User: A site made largely of alanines, with some proline and a few polar residues, offers a binder shallow nonpolar surfaces and backbone groups but little charge to pair with. How does a nanobody grip that? The target is a bacterial ABM domain-containing protein.

Target sequence: MPSAVEITTFRLTPGLTLDAFIAANADIDPWLQTQPGFISRHICLREDGVVVDMLLWDSVEAGHRAANGVTTEMAASPVHAAIDQSTVTWTIAEARHVVIRR

Starting nanobody: EVQLVESGGGLVQPGRSLTLSCAASGFTGNNGYMGWYRQAPGKQRELVAAISDTTALYIDSVRGRFTISRDNAKNSIYLQMNSLRPEDTALYYCARMEWLPELFSGKYYWGQGTQVTVSS

Here is the predicted structure of the unmutated complex.
């Protein structure tokens, strides 16, 4: 059961589509599968063109460790070139109430 | 000190091909990515393609026509540009971005640029 929610919002570098960004995650997705506490990732696009990247972790600590790894272990990923870094907002918080479909 | 040296630009007719090369030196470790950017007259510099060991990224306007590649033994990247169009005319720059952990930010290194002109 997820106990932490990580939300990142950003705009893409001009000239890129969401599909191109998703494809650039071909190296990130397998790396995520190896991260302790990883549960799921959902990438969405808002009507105003902002990407919403939501991850579920089993703890806040697991999310923080992976966030550090994305700029160290995965520093060479071209995914970083796809993101307009000046637009990034990042947060992670403990889930204090969870409802899952029975 | 870091250096990025581009080559391979030139004047070509529409529909032709060129290969750009970039040799990199002076980098210590794998804390960043490399890519190609271009700047047309009167426009801002824009991303063209970026690559790591396993993954490549392209802007939509070049997808299917351009291929970025890397030769780690030569510490070089390449850009194969096929089906060139007049709108591809630009000064092409090799770039490397390295993460600066102490600043939680990236630092860009640029080559001098190599001119590609696509004209009848």
């Amino acid at each position: 059961m997820p106990s932490a929610v990580e939300i990142t919002t950003f705009r893409l570098t001009p000239g890129l589509t969401l599909d191109a960004f998703i494809a650039a995650n071909a190296d990130i997705d397998p790396w995520l599968q190896t991260q302790p506490g990883f549960i799921s990732r959902h990438i969405c696009l808002r009507e105003d063109g902002v990407v919403v990247d939501m991850l579920l972790w089993d703890s806040v600590e697991a999310g923080h460790r992976a966030a550090n790894g994305v700029t160290t272990e995965m520093a060479a990923s071209p995914v970083h070139a796809a993101i307009d870094q000046s637009t990034v907002t990042w947060t992670i918080a403990e889930a204090r109430h969870v409802v899952i479909r029975r | 000190e870091v250096q990025l040296v581009e080559s391979g630009g030139g004047l070509v007719q529409p529909g032709r091909s060129l290969t750009l090369s970039c040799a990199a030196s002076g980098f210590t470790g794998n804390n960043g990515y490399m890519g190609w950017y271009r700047q047309a007259p009167g426009k801002q510099r824009e991303l063209v393609a970026a690559i790591s060991d396993t993954t490549a990224l392209y802007i939509d306007s070049v997808r299917g026509r351009f291929t970025i590649s890397r030769d780690n033994a030569k510490n070089s990247i390449y850009l194969q540009m096929n089906s060139l169009r007049p709108e591809d005319t630009a000064l092409y720059y090799c770039a490397r971005m390295e993460w600066l952990p102490e600043l939680f930010s990236g630092k860009y290194y640029w080559g001098q640029g190599t001119q590609v002109t696509v004209s009848s």

Expert: The structures and binding effects here are all computed predictions, not experimental findings. Numbering runs sequentially along each chain, without an antibody scheme.

At the start, the binder's CDR2 gathers around target P78, with binder L57 also reaching target L16, A20, A81 and A82. Binder Y33 and W99 both rest against target H80. Each mutant is made from the template, meaning the best binder so far.

User: Which direction does binding move with N to T at position 31, T to Q at position 55 and A to T at position 56?

Expert: Downward, in the prediction. In the template, T55 of CDR2 lies against target A24, D27 and P78, while binder N31 and A56 only graze the target. The mutant cannot be placed reliably, so its contacts are unknown, and no single mutation takes the blame.

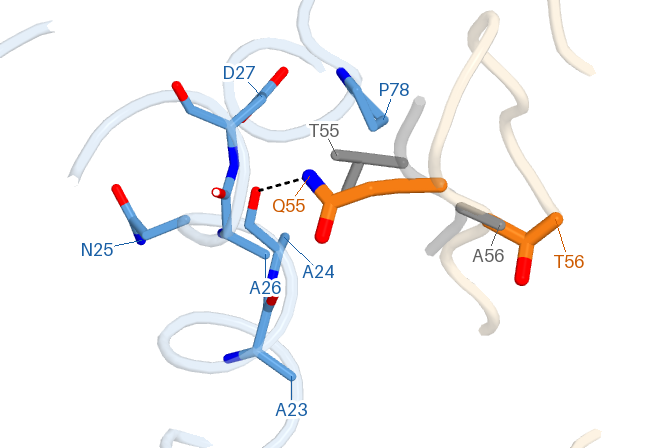
T to Q at position 55 and A to T at position 56 near target A24, D27 and P78, with old side chains gray, new ones orange and target residues blue. Here and below, any dashes link polar atoms that lie close in one sampled model; the text goes by what most predictions agree on, which may be fewer bonds.

User: If A to T at position 56 were made alone, would binding suffer?

Expert: No, it is predicted to hold steady, and the template stays. Either side chain just brushes target P78. In CDR3, W99 gains a hydrogen bond to the backbone of target A75, and L103 and F104 settle against target N68 and T71, without evident benefit.

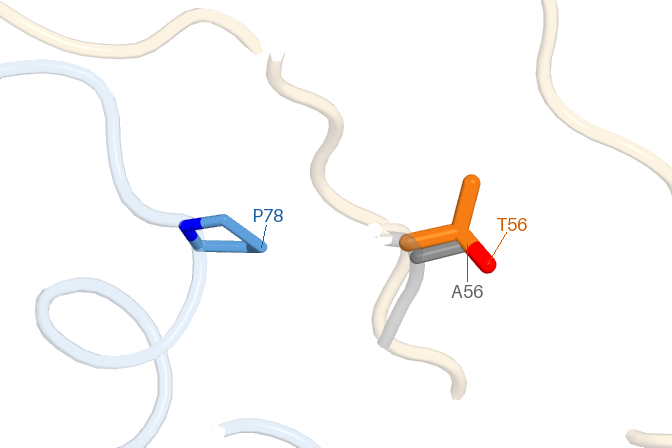
A to T at position 56, beside target P78.

User: Does T to L at position 55 reduce the binder's hold?

Expert: No, the predicted hold becomes far firmer, and this mutant becomes the template. Leucine keeps the contacts with target A24, D27 and P78 and adds A26. A longer nonpolar side chain plausibly covers this alanine-rich helix better. The CDR3 contacts of the previous mutant also appear, but they bring no gain there, which points to the leucine's own packing.

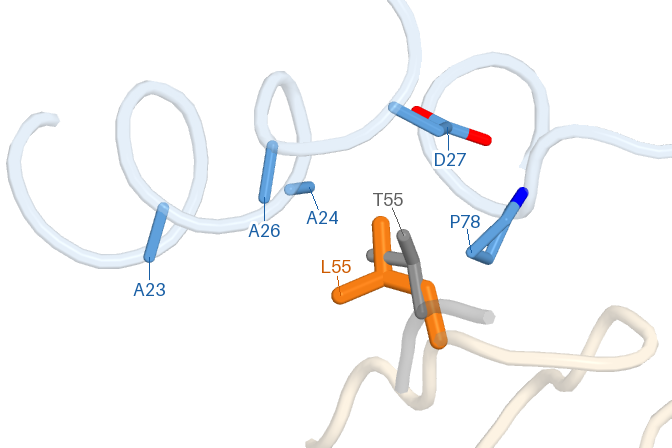
T to L at position 55, with target A24, A26, D27 and P78.

User: Which way does binding go with N to G at position 31?

Expert: Downward, as modelled. This CDR1 asparagine skims target T71 and A75, and glycine skims A75 and A76. Binder L103 and F104 lose their packing against target N68 and T71, so the asparagine may help position CDR3.

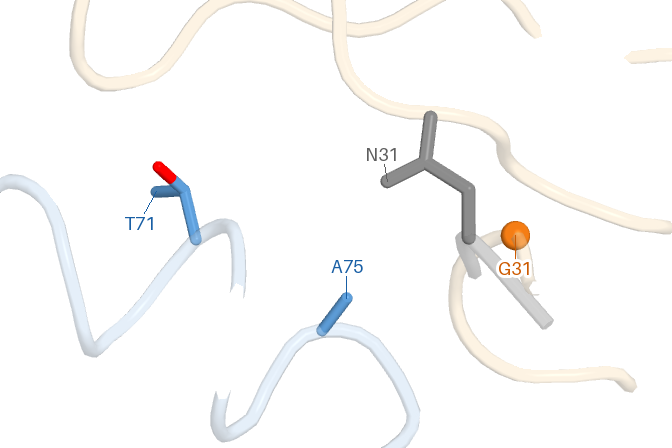
N to G at position 31, near target T71 and A75.

User: Would binding suffer with N to Y at position 30, A to M at position 50 and I to M at position 51?

Expert: Yes, predicted binding suffers badly. Binder A50 sits against target P78, whereas N30 and I51 make only glancing contact. No dependable pose emerges for the mutant, and this combination cannot separate the three effects.

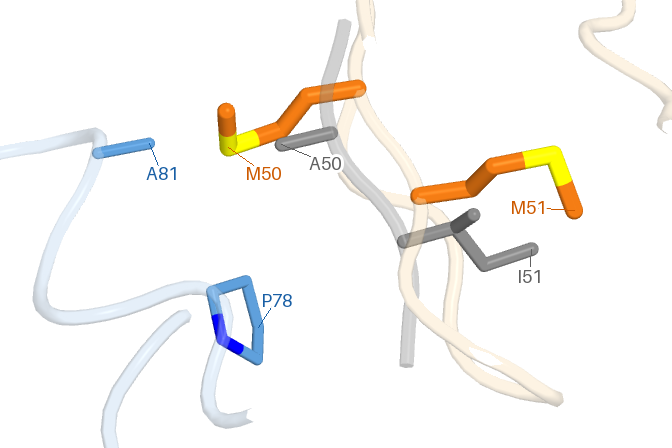
A to M at position 50 and I to M at position 51, with target P78 and A81.

User: Does A to M at position 50 weaken the hold by itself?

Expert: Yes, the computed hold is greatly reduced, again without a reliable pose. Alanine's methyl group meets target P78, and there is probably no room for methionine. This mutation is enough for a large loss, though that does not clear the other two.

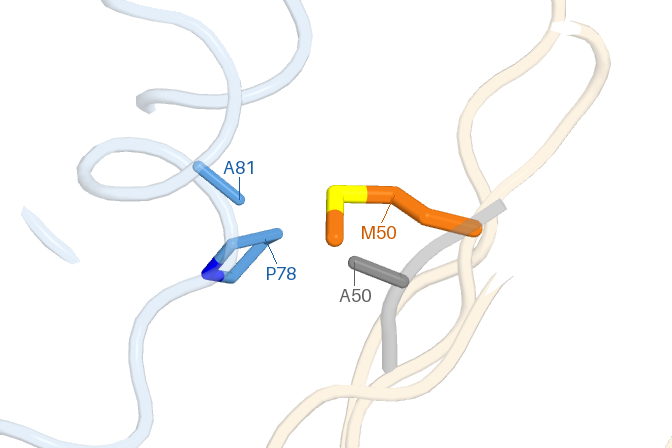
A to M at position 50, with target P78 and A81.

User: Where does binding move with L to I at position 103?

Expert: Downward, by prediction. This CDR3 side chain shifts from target N68 to A67. Binder D60 and F104 also pick up target T17 and V70, respectively, so the contacts do not readily explain the decline.

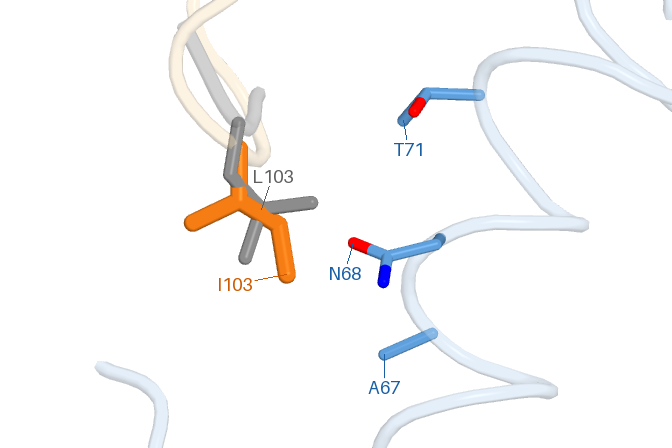
L to I at position 103, near target A67, N68 and T71.

User: If Y to K at position 58 were made, would binding suffer?

Expert: Yes, it is expected to suffer severely. Both side chains hardly reach target L16, yet binder L103 and F104 lose their packing on target N68 and T71. The effect may travel through the nanobody's own structure, since the local contact cannot account for it.

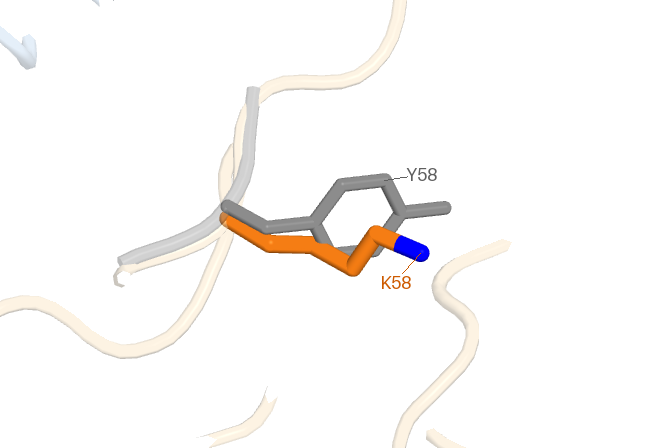
Y to K at position 58, with no target residue close enough to draw.

User: Does I to Y at position 51 loosen the hold?

Expert: Yes, the modelled hold is reduced. Contact with target A76 and P78 remains marginal, but neighboring binder S52 stops packing against target A76, and CDR3 loses contacts with target N68 and W90. The bulky ring may shift how CDR2 sits.

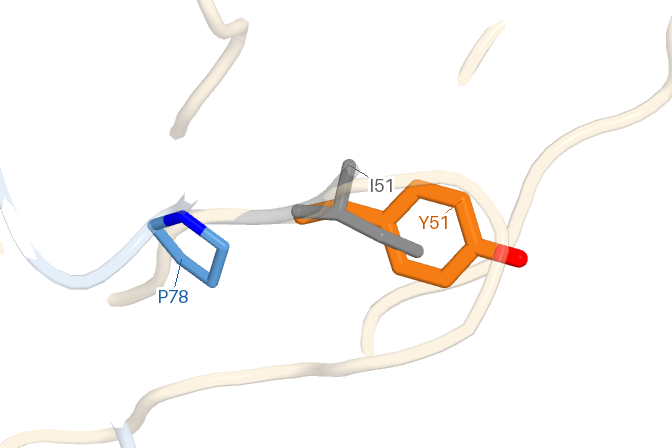
I to Y at position 51, near target P78.

User: Which direction does binding take with S to G at position 52, Y to D at position 58 and L to G at position 100?

Expert: Neither; predicted binding stays about flat, so the template is unchanged. Position 52 goes from resting on target A76 to grazing A76 and P78. Position 58 still brushes target L16, position 100 has no consistent contact either way, and binder L103 gains target A67. A flat total could hide opposing effects.

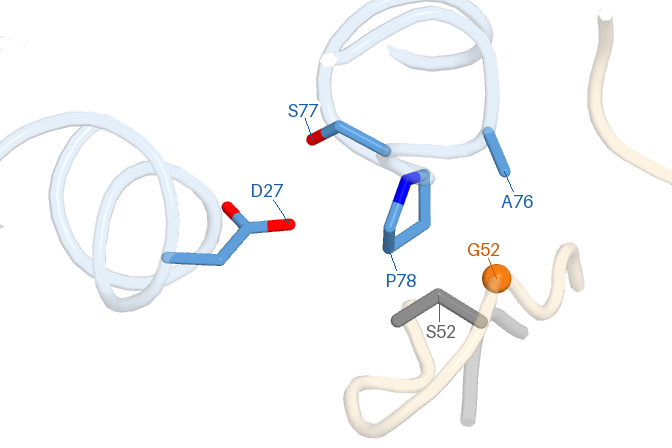
S to G at position 52, with target D27, A76, S77 and P78.

User: Would binding suffer from G to R at position 32, Y to W at position 58 and F to L at position 104?

Expert: Yes, heavily, according to the prediction, which finds no trustworthy pose. Binder G32 lies at the edge of target A75 and A76, Y58 skims target L16, and F104 leans on target T71 and W90. Arginine might crowd the interface and leucine might cover less, but neither effect is isolated.

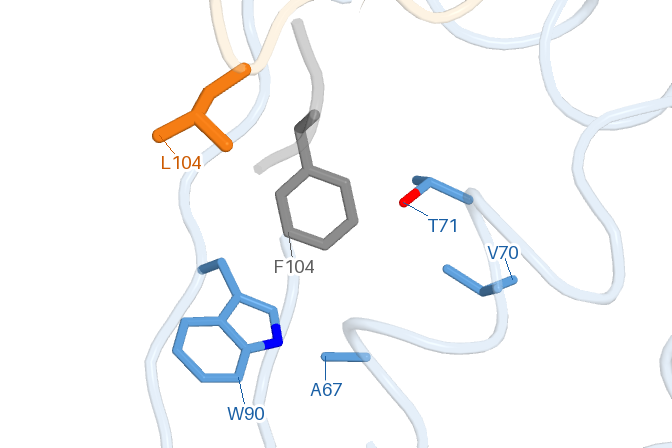
F to L at position 104, laid onto the template's pose, near target A67, V70, T71 and W90.

User: Is the hold reduced by A to E at position 50, I to T at position 59 and L to H at position 103?

Expert: Yes, the predicted hold is far weaker, and the mutant's placement is uncertain. In the template, A50 meets target P78, I59 meets target G15 and L16, and L103 meets target N68. All three become more polar. Burying a larger, charged glutamate against proline seems costly, although the others may contribute.

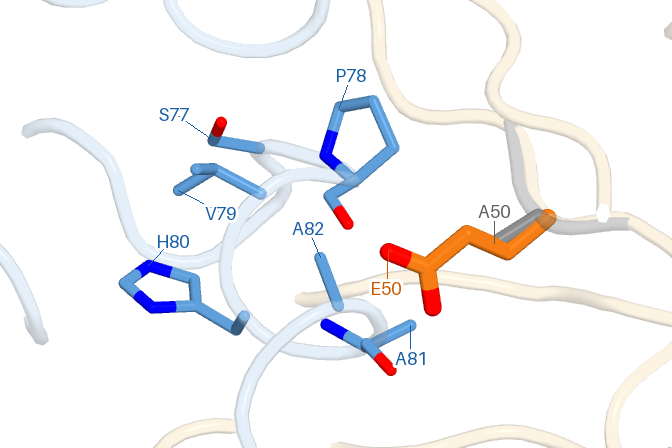
A to E at position 50, laid onto the template's pose, with target P78, H80 and A81.

User: Which way does N to S at position 31 move binding?

Expert: Downward, as computed. Serine keeps only a faint contact with target A75, and binder L103 and F104 lose packing with target N68 and W90. As with glycine, a smaller residue here seems to support CDR3 less well.

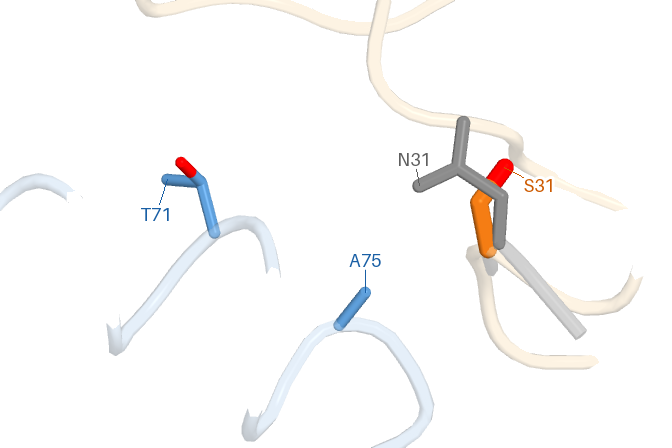
N to S at position 31, near target T71 and A75.

User: If S to T at position 52 were made, would binding suffer?

Expert: Yes, modelled binding falls sharply, leaving no credible pose. Serine already lies against target A76, so threonine's extra methyl group, branching close to the backbone, may not fit.

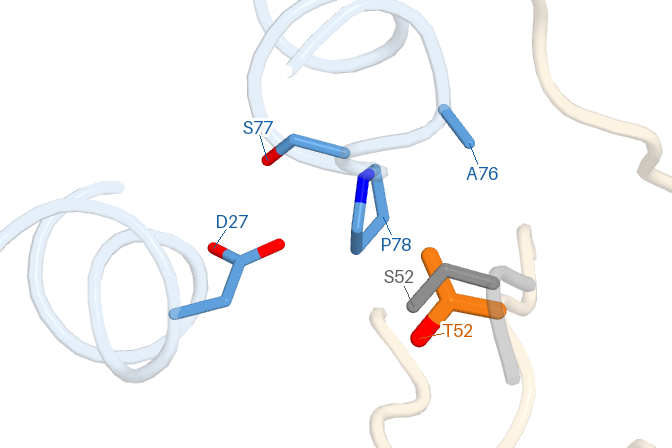
S to T at position 52, with target D27, A76, S77 and P78.

User: Does S to G at position 52, on its own, reduce the hold?

Expert: No, the predicted hold becomes firmer, and this is the new template. Glycine only grazes target A76 and P78, so added contact is not the explanation. Together with the threonine result, this suggests a tight spot where removing the side chain lets CDR2 settle. The accompanying mutations at positions 58 and 100 presumably cancel this benefit in the earlier triple mutant.

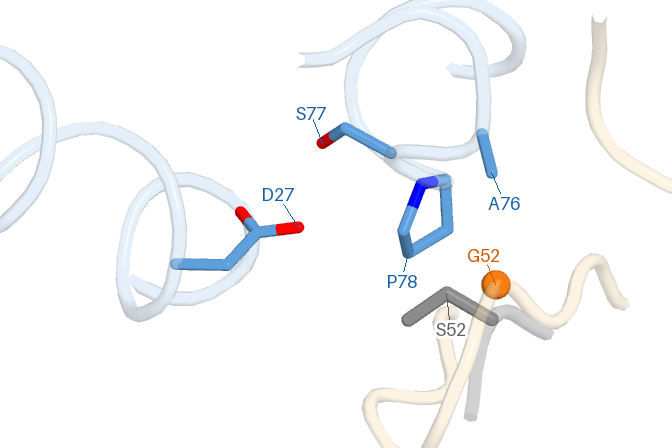
S to G at position 52, beside target D27, A76, S77 and P78.

User: Where does binding go with L to F at position 103, F to R at position 104 and G to K at position 106?

Expert: Upward, in the prediction, and all three join the template. Position 103 gives up light contact with target A67, N68 and T71. Position 104 trades packing on target T71 and W90 for a hydrogen bond from its backbone to target Q85. Where G106 has no stable contact, K106 lies against target Q85 and hydrogen-bonds to the backbone of target H80 and I83. Lysine's long chain and amino group suit exposed carbonyls, but the credit belongs to the set.

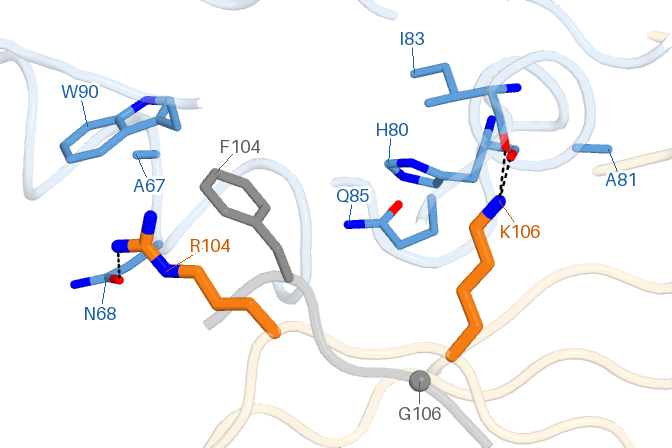
F to R at position 104 and G to K at position 106, with target H80, I83, Q85 and W90.

User: Would L to E at position 57 make binding suffer?

Expert: Yes, predicted binding drops steeply, and no pose is convincing. Leucine covers target L16, A20, P78, A81 and A82, all nonpolar. Glutamate would probably have to shed water there without finding a partner for its charge.

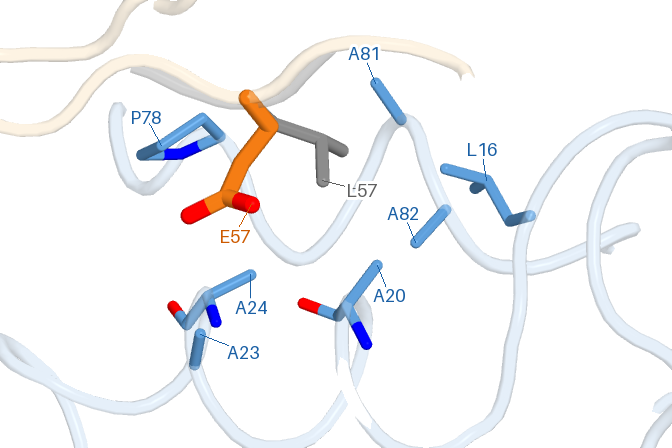
L to E at position 57, laid onto the template's pose, among target L16, A20, P78, A81 and A82.

User: Does the hold weaken with N to I at position 30, A to T at position 50 and I to W at position 59?

Expert: Yes, the computed hold is much reduced. Position 30 still skims target A76, while T50 presses on target A81, which alanine only brushes. W59 keeps target G15 and L16, adds A81 and A82, and hydrogen-bonds to target T13 and the P14 backbone. Binder F103 gains target W90, but K106 loses its bond to target I83. Contacts alone do not explain so large a loss; crowding is one possibility.

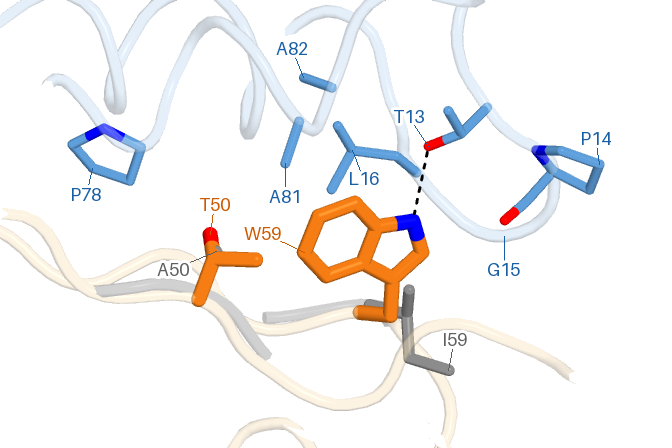
I to W at position 59 and A to T at position 50, with target T13, P14, L16 and A81.

User: Which design comes out best overall?

Expert: The one carrying G52, L55, F103, R104 and K106, which is predicted to bind far better than the start and has a confidently modelled interface.

Final nanobody: EVQLVESGGGLVQPGRSLTLSCAASGFTGNNGYMGWYRQAPGKQRELVAAIGDTLALYIDSVRGRFTISRDNAKNSIYLQMNSLRPEDTALYYCARMEWLPEFRSKKYYWGQGTQVTVSS

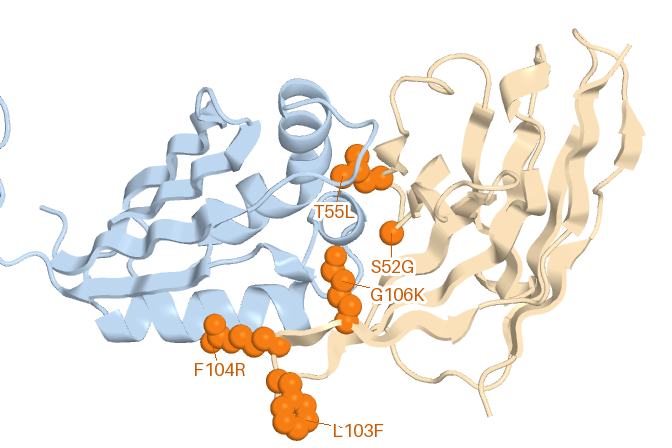
The whole final complex, target pale blue and binder pale orange, with side chains that differ from the start as orange spheres.

User: So what does this target want from a binder?

Expert: The predictions favor nonpolar side chains fitted closely around target P78: binder L55 against the helix bearing target A24 and A26, and binder L57 on the patch by target L16 and A81. Nearby, they favor very small binder residues, alanine at 50 and glycine at 52. In CDR3 they favor F103, R104 and K106 together, reaching target Q85 and nearby backbone.

Binder Y33, L47, I59, M97 and W99 supply further packing, and D60 a backbone hydrogen bond, though none is tested alone. The predictions argue against extra bulk at 50 or 52 and negative charge at 57. They also favor keeping N31, I51 and Y58, where mutations can be costly despite minimal contact with the target.